# Designing an antibody against a Rieske domain protein

The target is a bacterial Rieske domain-containing protein: MAGFVPVLTTPELGPGEMREVHAHGRDLLLVNVGQTYYALDARCPDDGTNLAREGRLTGTVLLCPRDDSAFEVRTGERLAPAGRPPLGRYAIRVEENTIAVGPRLS

The starting antibody Fv has heavy (HC) and light (LC) chains, each numbered sequentially: VH: QVQLQQSGADLVRPGASVKLSCTASGFTSKYISMHWVKQRPEQGLEWIGRIEFKEGETKYAPKFQDKATLTADTSSNTAYLQLSSLTSEDTAVYYCGRMQLKSSWGQGTTLTVSS VL: DIVMTQSQKLMSTSVGDRVSITCKASQIIDKRLAWYQQKPGQSPKPLIYLAYIRHTGVPDRFTGSGSGTDFTLTINNVQSDDLADYFCLQSHGAYYTFGAGTKLELK

Here is the predicted structure of the unmutated complex.
């Protein structure tokens, strides 16, 4: 299917790790939580903070230390503060240890 | 860290209004909200509402919607809680605070409503 | 309105014990739950946010757990400095609500 871009292999992203990748003309954040991979926008929608460099991952919660915001990585949902945009979330496919990022889901 | 300095204790008569203040110092994001909480002995903590500094947007708990008015002055980083039509039920300690990430609370302001 | 219930108002403990303080929401609030500590004459002090993330400077003997409706604050190796009131706060609804609090005291 068109729209899936290989970005990493599974050994390159261990459990609890995050990595910035480039796909679809965008900087995206790839996250491994419990051997399930998620792809999100890499930049905080409020102030453009690079979450791959400055974010803190605790469980499924991605924290932005600069602007007091938090996101659910499995859905991109904003957990705090209320009333501001979520992170975009992208399709993931894993085939033969290759992680590929597909179209935006939300 | 953000520090919150609240106005001093106040003694007021029933039926009056009062305006309590909370000044933030230190670095803060312009997208923060200031929350207000009421505490009476043996009544626990009651959330009054919040105000966002930049846009002035407010939310109130239903119990306080006709009692409290929240305002803010972004130039001085000061939030205000105005309480109207005071009764003995309004005697309490009032806190301002940031809640959620980077949470912090002011020292509290004791309000006494007495004849 | 989301009602937060702390079923135990008073808990007696000894230094060195493990204590669990519970908080139940009247509806699903996911992870949007915080814990606060308050000692007499002082402002509340933040402990945990988003159900399980420790606030800066909070010792690791304080842990938060739960999601959905049932939440627990666990204090391992209780110290005399931990004797205080403990409150949960939900931030899921349009209006925030606190639990009524649990007082932790010495036996």
């Amino acid at each position: 299917m068109a729209g899936f871009v290989p970005v990493l292999t599974t050994p390159e992203l261990g459990p609890g790790e995050m990595r910035e990748v480039h796909a679809h003309g965008r900087d995206l954040l790839l996250v491994n939580v419990g051997q399930t991979y998620y792809a999100l926008d890499a930049r905080c929608p409020d102030d453009g903070t690079n979450l791959a460099r400055e974010g803190r991952l605790t469980g499924t919660v991605l924290l932005c230390p600069r602007d007091d915001s938090a996101f659910e990585v499995r859905t991109g949902e904003r957990l705090a503060p209320a009333g501001r945009p979520p992170l975009g979330r992208y399709a993931i496919r894993v085939e033969e240890n290759t992680i590929a990022v597909g179209p935006r889901l939300s | 860290q953000v520090q919150l300095q609240q106005s001093g204790a106040d003694l007021v008569r029933p039926g009056a209004s009062v305006k309590l203040s909370c000044t933030a110092s230190g670095f803060t994001s312009k997208y923060i909200s200031m929350h207000w909480v009421k505490q009476r002995p043996e009544q626990g903590l009651e959330w009054i509402g919040r105000i966002e500094f930049k846009e002035g947007e407010t939310k109130y708990a239903p119990k306080f919607q006709d009692k409290a008015t929240l305002t803010a002055d972004t130039s001085s980083n000061t939030a205000y809680l105005q309480l109207s039509s005071l009764t003995s039920e309004d005697t309490a300690v009032y806190y301002c605070g940031r809640m959620q990430l980077k949470s912090s609370w002011g020292q509290g302001t004791t309000l006494t409503v007495s004849s | 309105d989301i009602v937060m219930t702390q079923s135990q108002k008073l808990m007696s403990t000894s230094v060195g014990d493990r204590v669990s303080i519970t908080c139940k929401a009247s509806q699903i609030i996911d992870k949007r739950l915080a814990w606060y500590q308050q000692k007499p004459g002082q402002s509340p002090k933040p402990l945990i946010y988003l159900a399980y993330i420790r606030h800066t400077g909070v010792p690791d003997r304080f842990t938060g757990s739960g999601s959905g409706t049932d939440f627990t604050l666990t204090i391992n190796n209780v110290q005399s400095d931990d004797l205080a009131d403990y409150f949960c706060l939900q931030s899921h609804g349009a209006y925030y609500t606190f639990g009524a609090g649990t007082k932790l005291e010495l036996k």

All structures and outcomes here are computed: prediction, not an assay, decides each comparison.

## HC CDR3 and LC CDR2

Step 1 mutates HC leucine 101 to valine and LC alanine 94 to aspartate. The leucine rests on target Asp68, Ser69 and Ala70; the alanine has no stable partner. Swapping these in is predicted to leave an equally good binder, so the starting design remains the incumbent, the base for further mutations. HC Val101 touches target Leu63 and Asp68, while HC Lys102 loses its backbone hydrogen bond to Asp68. Gains and losses may cancel.

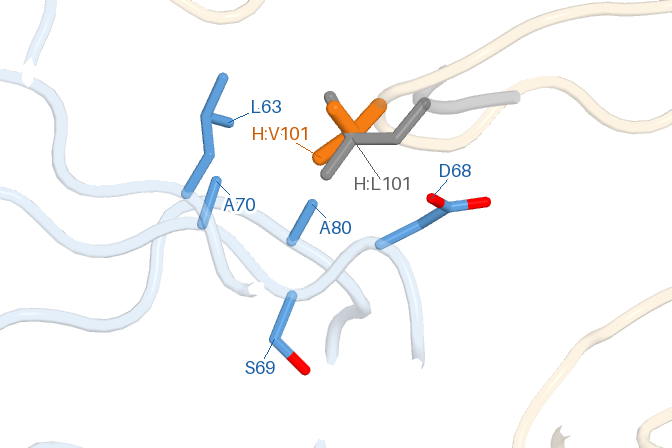
HC leucine 101 to valine, old side chain gray and new orange, with target Leu63, Asp68, Ser69 and Ala70 in blue. Each close-up shows one of several predicted models, with close polar atoms joined by dashes; the text goes by what most predictions agree on, which may be fewer bonds.

Step 2 changes LC tyrosine 52 to arginine and LC isoleucine 53 to lysine. The tyrosine hydrogen-bonds to the backbone of target Thr58; the isoleucine covers target Thr58 and Val61. This variant is expected to bind far worse and is dropped. It cannot be placed reliably, but two positive charges plausibly suit this uncharged patch poorly.

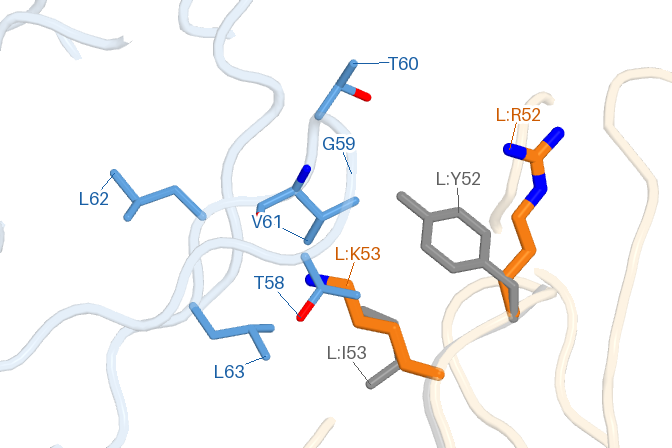
LC tyrosine 52 to arginine and isoleucine 53 to lysine, overlaid on the earlier pose beside target Thr58 through Leu63.

Step 3 takes HC leucine 101 to tryptophan, over target Asp68 through Ala70, and LC tyrosine 49 to asparagine, a framework position touching target Leu63. Bearing both, the antibody binds with about unchanged predicted strength, and the incumbent stays. LC Asn49 loses contact, but HC Trp101 reaches target Leu63 and bonds backbone to backbone with target Asp68. One large ring may compensate for losing the other.

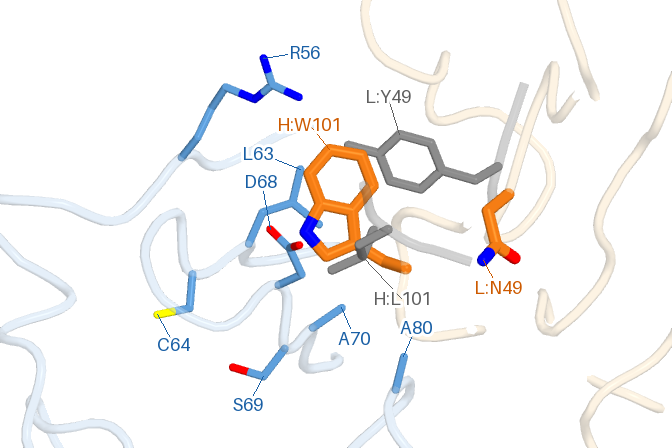
HC leucine 101 to tryptophan and LC tyrosine 49 to asparagine, near target Leu63 and Asp68.

## The CDR1 loops and their neighbors

Step 4 mutates HC serine 33 to tyrosine and LC lysine 31 to isoleucine. The serine has no lasting contact; the lysine hydrogen-bonds to target Thr60 and pairs with target Glu72, but lies near positive target Arg74. Swapping these in yields a stronger predicted binder, the new incumbent. HC Tyr33 lies against target Pro81 and hydrogen-bonds to target Arg84, while LC Ile31 meets target Leu79. Added nonpolar contact may outweigh the lost polar bonds, including that of LC Tyr52, though neither mutation can be credited alone.

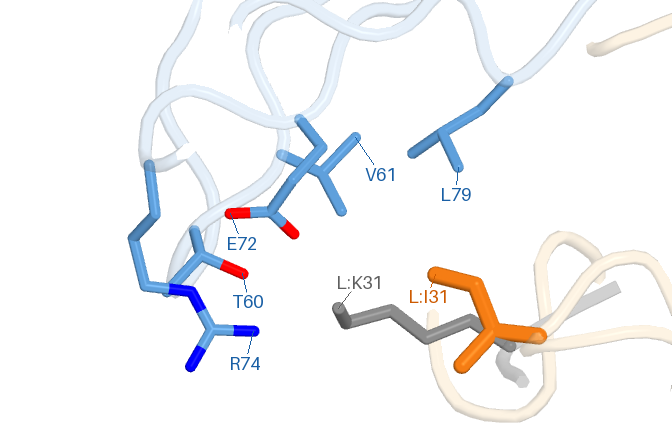
LC lysine 31 to isoleucine, among target Thr60, Glu72, Arg74 and Leu79.

Step 5 changes HC serine 29 to tryptophan and LC arginine 32 to tyrosine. Both old residues hydrogen-bond to the target backbone, the serine at Arg66 and the arginine at Arg78 and Leu79. The variant is modelled to bind far worse and is discarded. No dependable structure emerges; bulky rings may be unable to reproduce those bonds.

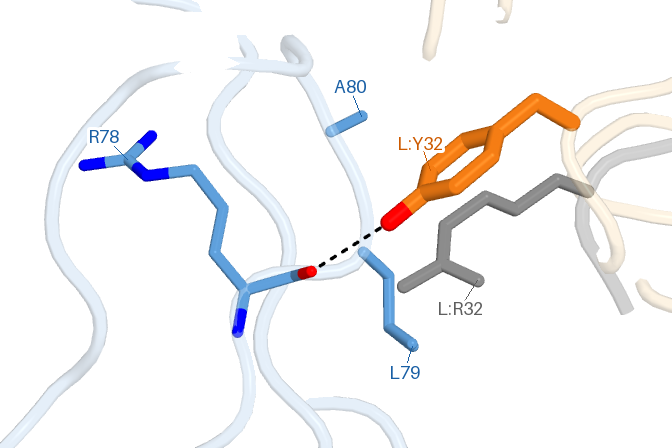
LC arginine 32 to tyrosine, beside target Arg78, Leu79 and Ala80.

Step 6 takes HC serine 29 to glycine and HC leucine 101 to valine. The serine bonds to target Arg66, and the leucine now spans target Leu63 and Asp68 through Ala70. With both, the antibody is predicted to bind more strongly and becomes the incumbent. HC Gly29 grazes target Arg66 and Asp67, HC Val101 keeps target Leu63 and Asp68, and LC Tyr52 regains its bond to target Thr58. Glycine may let its loop settle, but the contacts do not clearly explain the gain.

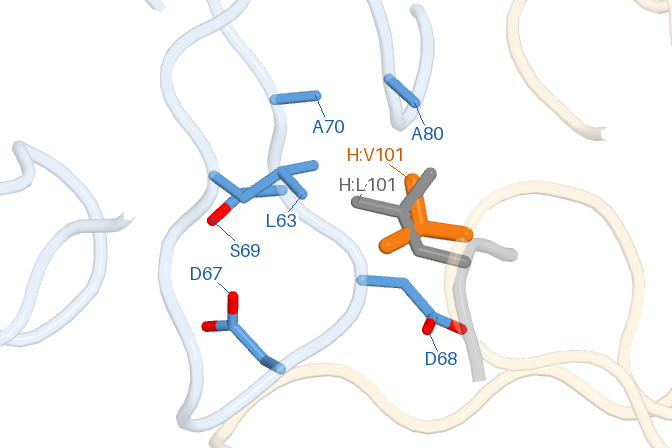
HC leucine 101 to valine, facing target Leu63 and Asp67 through Ala70.

Step 7 mutates HC tyrosine 33 to leucine and HC glutamate 52 to lysine. The tyrosine engages target Pro81 and Arg84; the glutamate, in CDR2, just reaches that arginine. The swap leaves a weaker predicted binder and is not kept. HC Leu33 holds neither partner, and HC Lys52 brings positive charge near target Arg84. Lost contact and repulsion could both contribute.

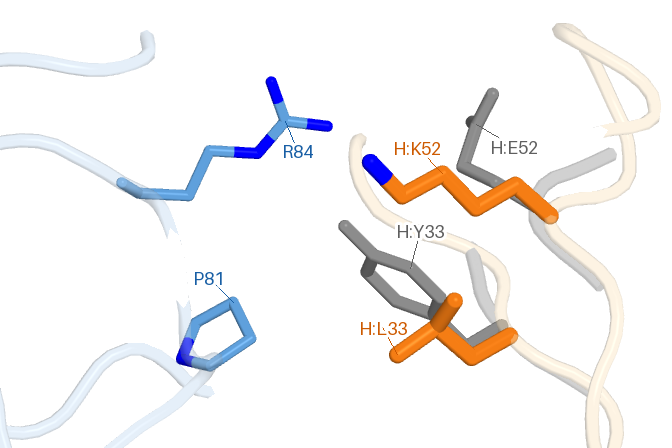
HC tyrosine 33 to leucine and glutamate 52 to lysine, with target Pro81 and Arg84.

Step 8 changes LC isoleucine 31 to aspartate and LC tyrosine 52 to phenylalanine. The isoleucine touches target Leu79; the tyrosine bonds to the target backbone at Thr58 and Thr60. This variant binds far worse, by prediction, so the incumbent stands. Its placement is uncertain, but aspartate is likely a poor partner for leucine, and phenylalanine lacks the hydrogen-bonding hydroxyl.

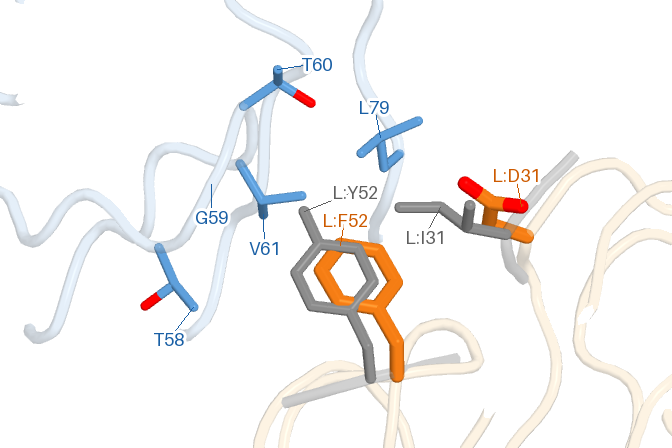
LC isoleucine 31 to aspartate and tyrosine 52 to phenylalanine, with target Thr58, Thr60 and Leu79.

## LC CDR3 and the rim

Step 9 takes LC histidine 55 to glutamate, in CDR2, and LC glycine 93 to serine, in CDR3. Neither old residue consistently touches the target. Bearing both, the antibody is computed to bind more strongly and takes over as incumbent. LC Glu55 makes no stable contact, and LC Ser93 only brushes target Ala82. Elsewhere, HC Gln100 gains target Pro81 and HC Val101 leaves target Leu63, so the benefit may be indirect.

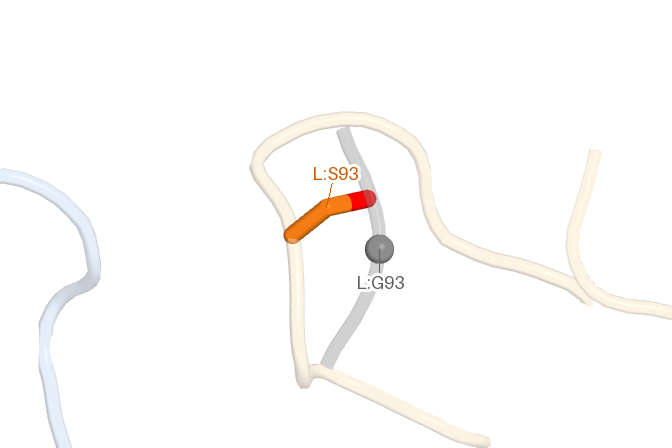
LC glycine 93 to serine, with no target residue near enough to draw.

Step 10 mutates HC threonine 28 to valine and LC serine 93 to arginine. The threonine hydrogen-bonds to the backbone of target Arg66; the serine skims target Ala82. Swapping these in should leave a weaker binder, the prediction says, and they are dropped. LC Arg93 adds little contact, while HC Val28, shaped like threonine but without its hydroxyl, loses the bond, a plausible cause.

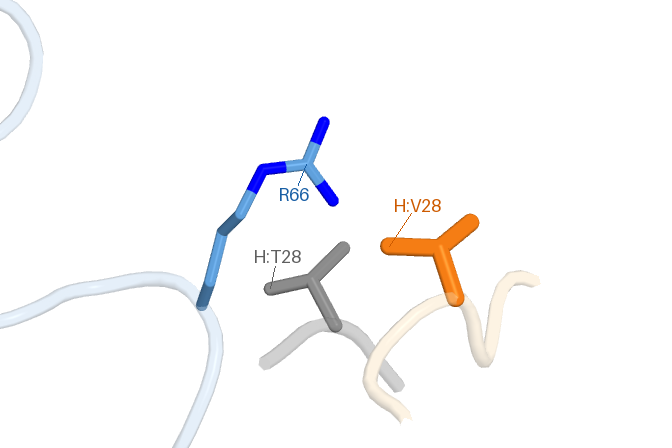
HC threonine 28 to valine near target Arg66, with the old binder overlaid on the new pose.

## The heavy chain around target Asp68 and Arg84

Step 11 changes HC tyrosine 33 to isoleucine and HC glutamate 52 to phenylalanine. Again the tyrosine contacts target Pro81 and Arg84, with the glutamate at the arginine's edge. The variant is expected to bind worse and is set aside. HC Ile33 retains the proline, HC Phe52 lies against the arginine, and HC Glu55 forms a salt bridge with it. These apparently cannot repay the loss of the tyrosine's hydrogen bond and of those from HC CDR3 to target Asp68.

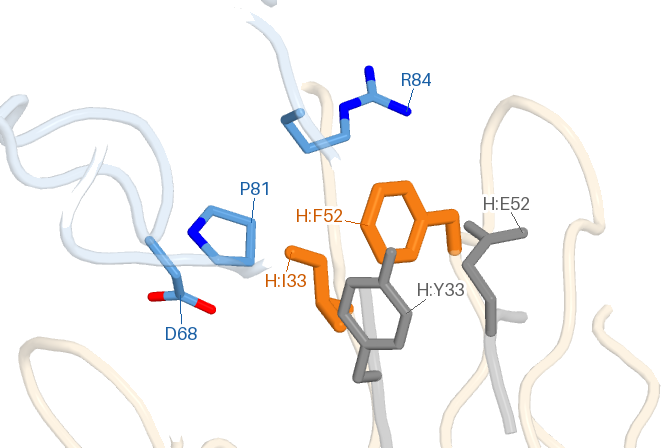
HC tyrosine 33 to isoleucine and glutamate 52 to phenylalanine, with target Asp68, Pro81 and Arg84.

Step 12 takes HC glutamine 100 to histidine and LC tyrosine 52 to phenylalanine. They bond to the target backbone at Asp68 and Thr58, respectively. So mutated, the antibody is predicted to bind less strongly, and the incumbent holds. HC His100 touches target Ala80 and Pro81, and LC Phe52 touches target Val61, but both bonds disappear. Packing seems an inadequate substitute here.

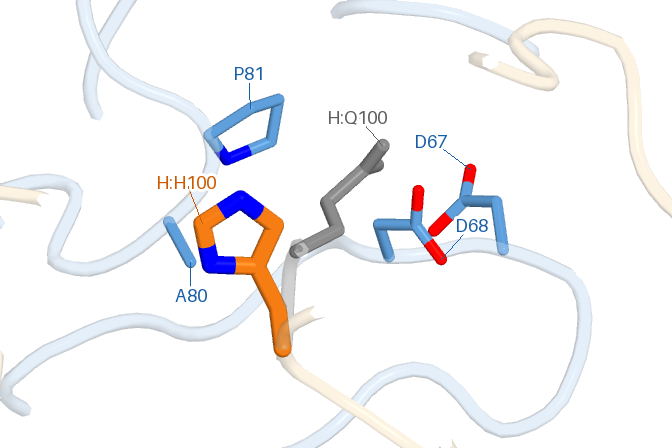
HC glutamine 100 to histidine, near target Asp68, Ala80 and Pro81.

Step 13 mutates HC tyrosine 31 to lysine and LC alanine 94 to asparagine. The tyrosine lies against target Asp46 and Arg84; the alanine grazes target Ala82. The exchange gives a weaker modelled binder and is not retained. LC Asn94 loses contact, HC Lys31 sits against target Arg84, and HC CDR3 loses hydrogen bonds to target Asp68. Repulsion between lysine and arginine may unsettle this region.

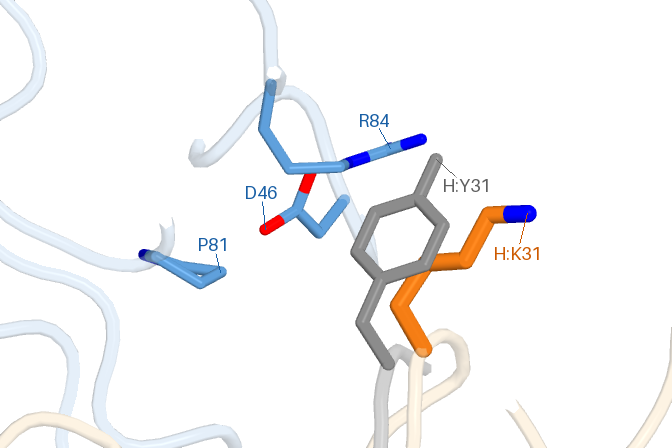
HC tyrosine 31 to lysine, beside target Asp46, Pro81 and Arg84.

## Around target Leu63 and Leu79

Step 14 changes HC valine 101 to leucine and LC tyrosine 49 to valine. The former covers target Asp68 through Ala70, the latter target Leu63. This variant is predicted to bind far worse and is rejected. LC Val49 loses contact, HC Leu101 touches only target Leu63, and HC Gln100 and Lys102 lose their bonds to target Asp68. Perhaps leucine, unlike tryptophan in step 3, cannot replace the missing ring without displacing its loop.

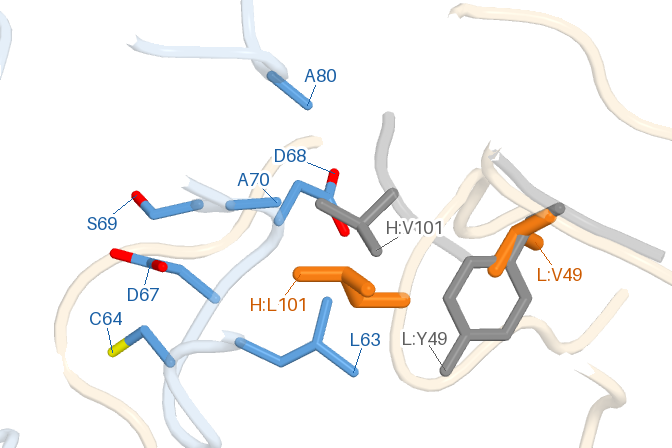
HC valine 101 to leucine and LC tyrosine 49 to valine, near target Leu63 and Asp68 through Ala70.

Step 15 takes LC aspartate 30 to tyrosine and LC isoleucine 31 to aspartate. The old aspartate sits near like-charged target Glu77, and the isoleucine on target Leu79. Bearing these, the antibody is computed to bind far less strongly, leaving the incumbent in place. No reliable arrangement is found. LC Asp31, shared with step 8, is the natural suspect, though it is never tested alone.

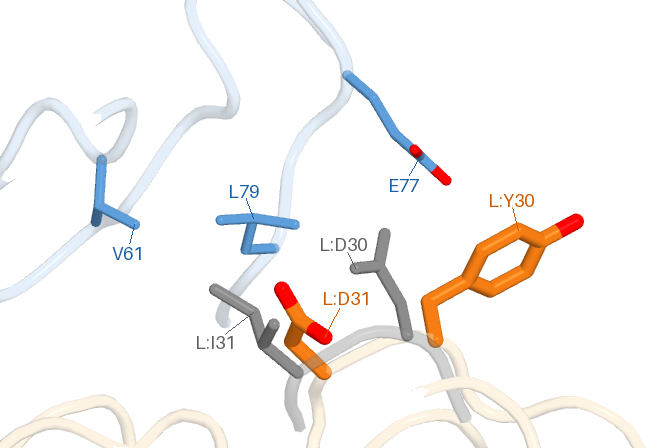
LC aspartate 30 to tyrosine and isoleucine 31 to aspartate, with target Val61, Glu77 and Leu79.

## The whole interface

The best design comes from step 9 and is predicted to bind far better than the start. It carries HC Gly29, Tyr33 and Val101 with LC Ile31, Glu55 and Ser93: VH: QVQLQQSGADLVRPGASVKLSCTASGFTGKYIYMHWVKQRPEQGLEWIGRIEFKEGETKYAPKFQDKATLTADTSSNTAYLQLSSLTSEDTAVYYCGRMQVKSSWGQGTTLTVSS VL: DIVMTQSQKLMSTSVGDRVSITCKASQIIDIRLAWYQQKPGQSPKPLIYLAYIRETGVPDRFTGSGSGTDFTLTINNVQSDDLADYFCLQSHSAYYTFGAGTKLELK

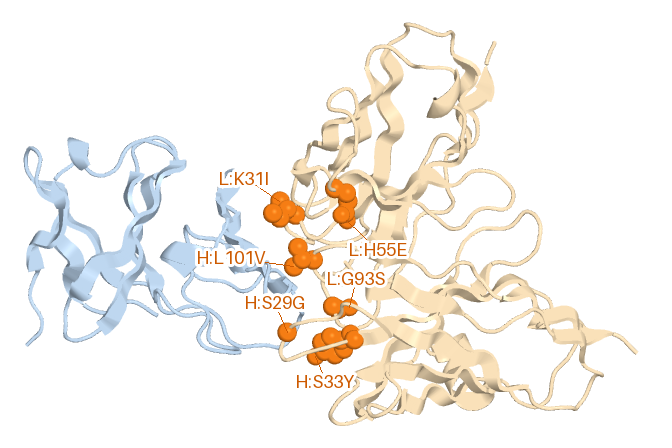
The final complex, target pale blue and binder pale orange, with side chains that differ from the start as orange spheres.

Because mutations come in pairs, preferences at single positions are inferences. On the heavy chain, the predictions favor tyrosines at 31 and 33 around target Arg84, a hydroxyl at 28 and a small residue at 29 beside target Arg66. Target Asp68 is held by a salt bridge from HC Arg98 and hydrogen bonds from HC Gln100 and the HC Lys102 backbone, with a hydrophobic side chain at HC 101 alongside.

On the light chain, they favor nonpolar Ile31 and Leu50 and hydrogen-bonding Arg32 around target Leu79, with LC Tyr49, Tyr52 and Ile53 covering the target from Thr58 to Leu63. They disfavor positive charge near target Arg84 or at LC 52 and 53, aspartate at LC 31, and trading hydrogen bonds to the target backbone for packing alone.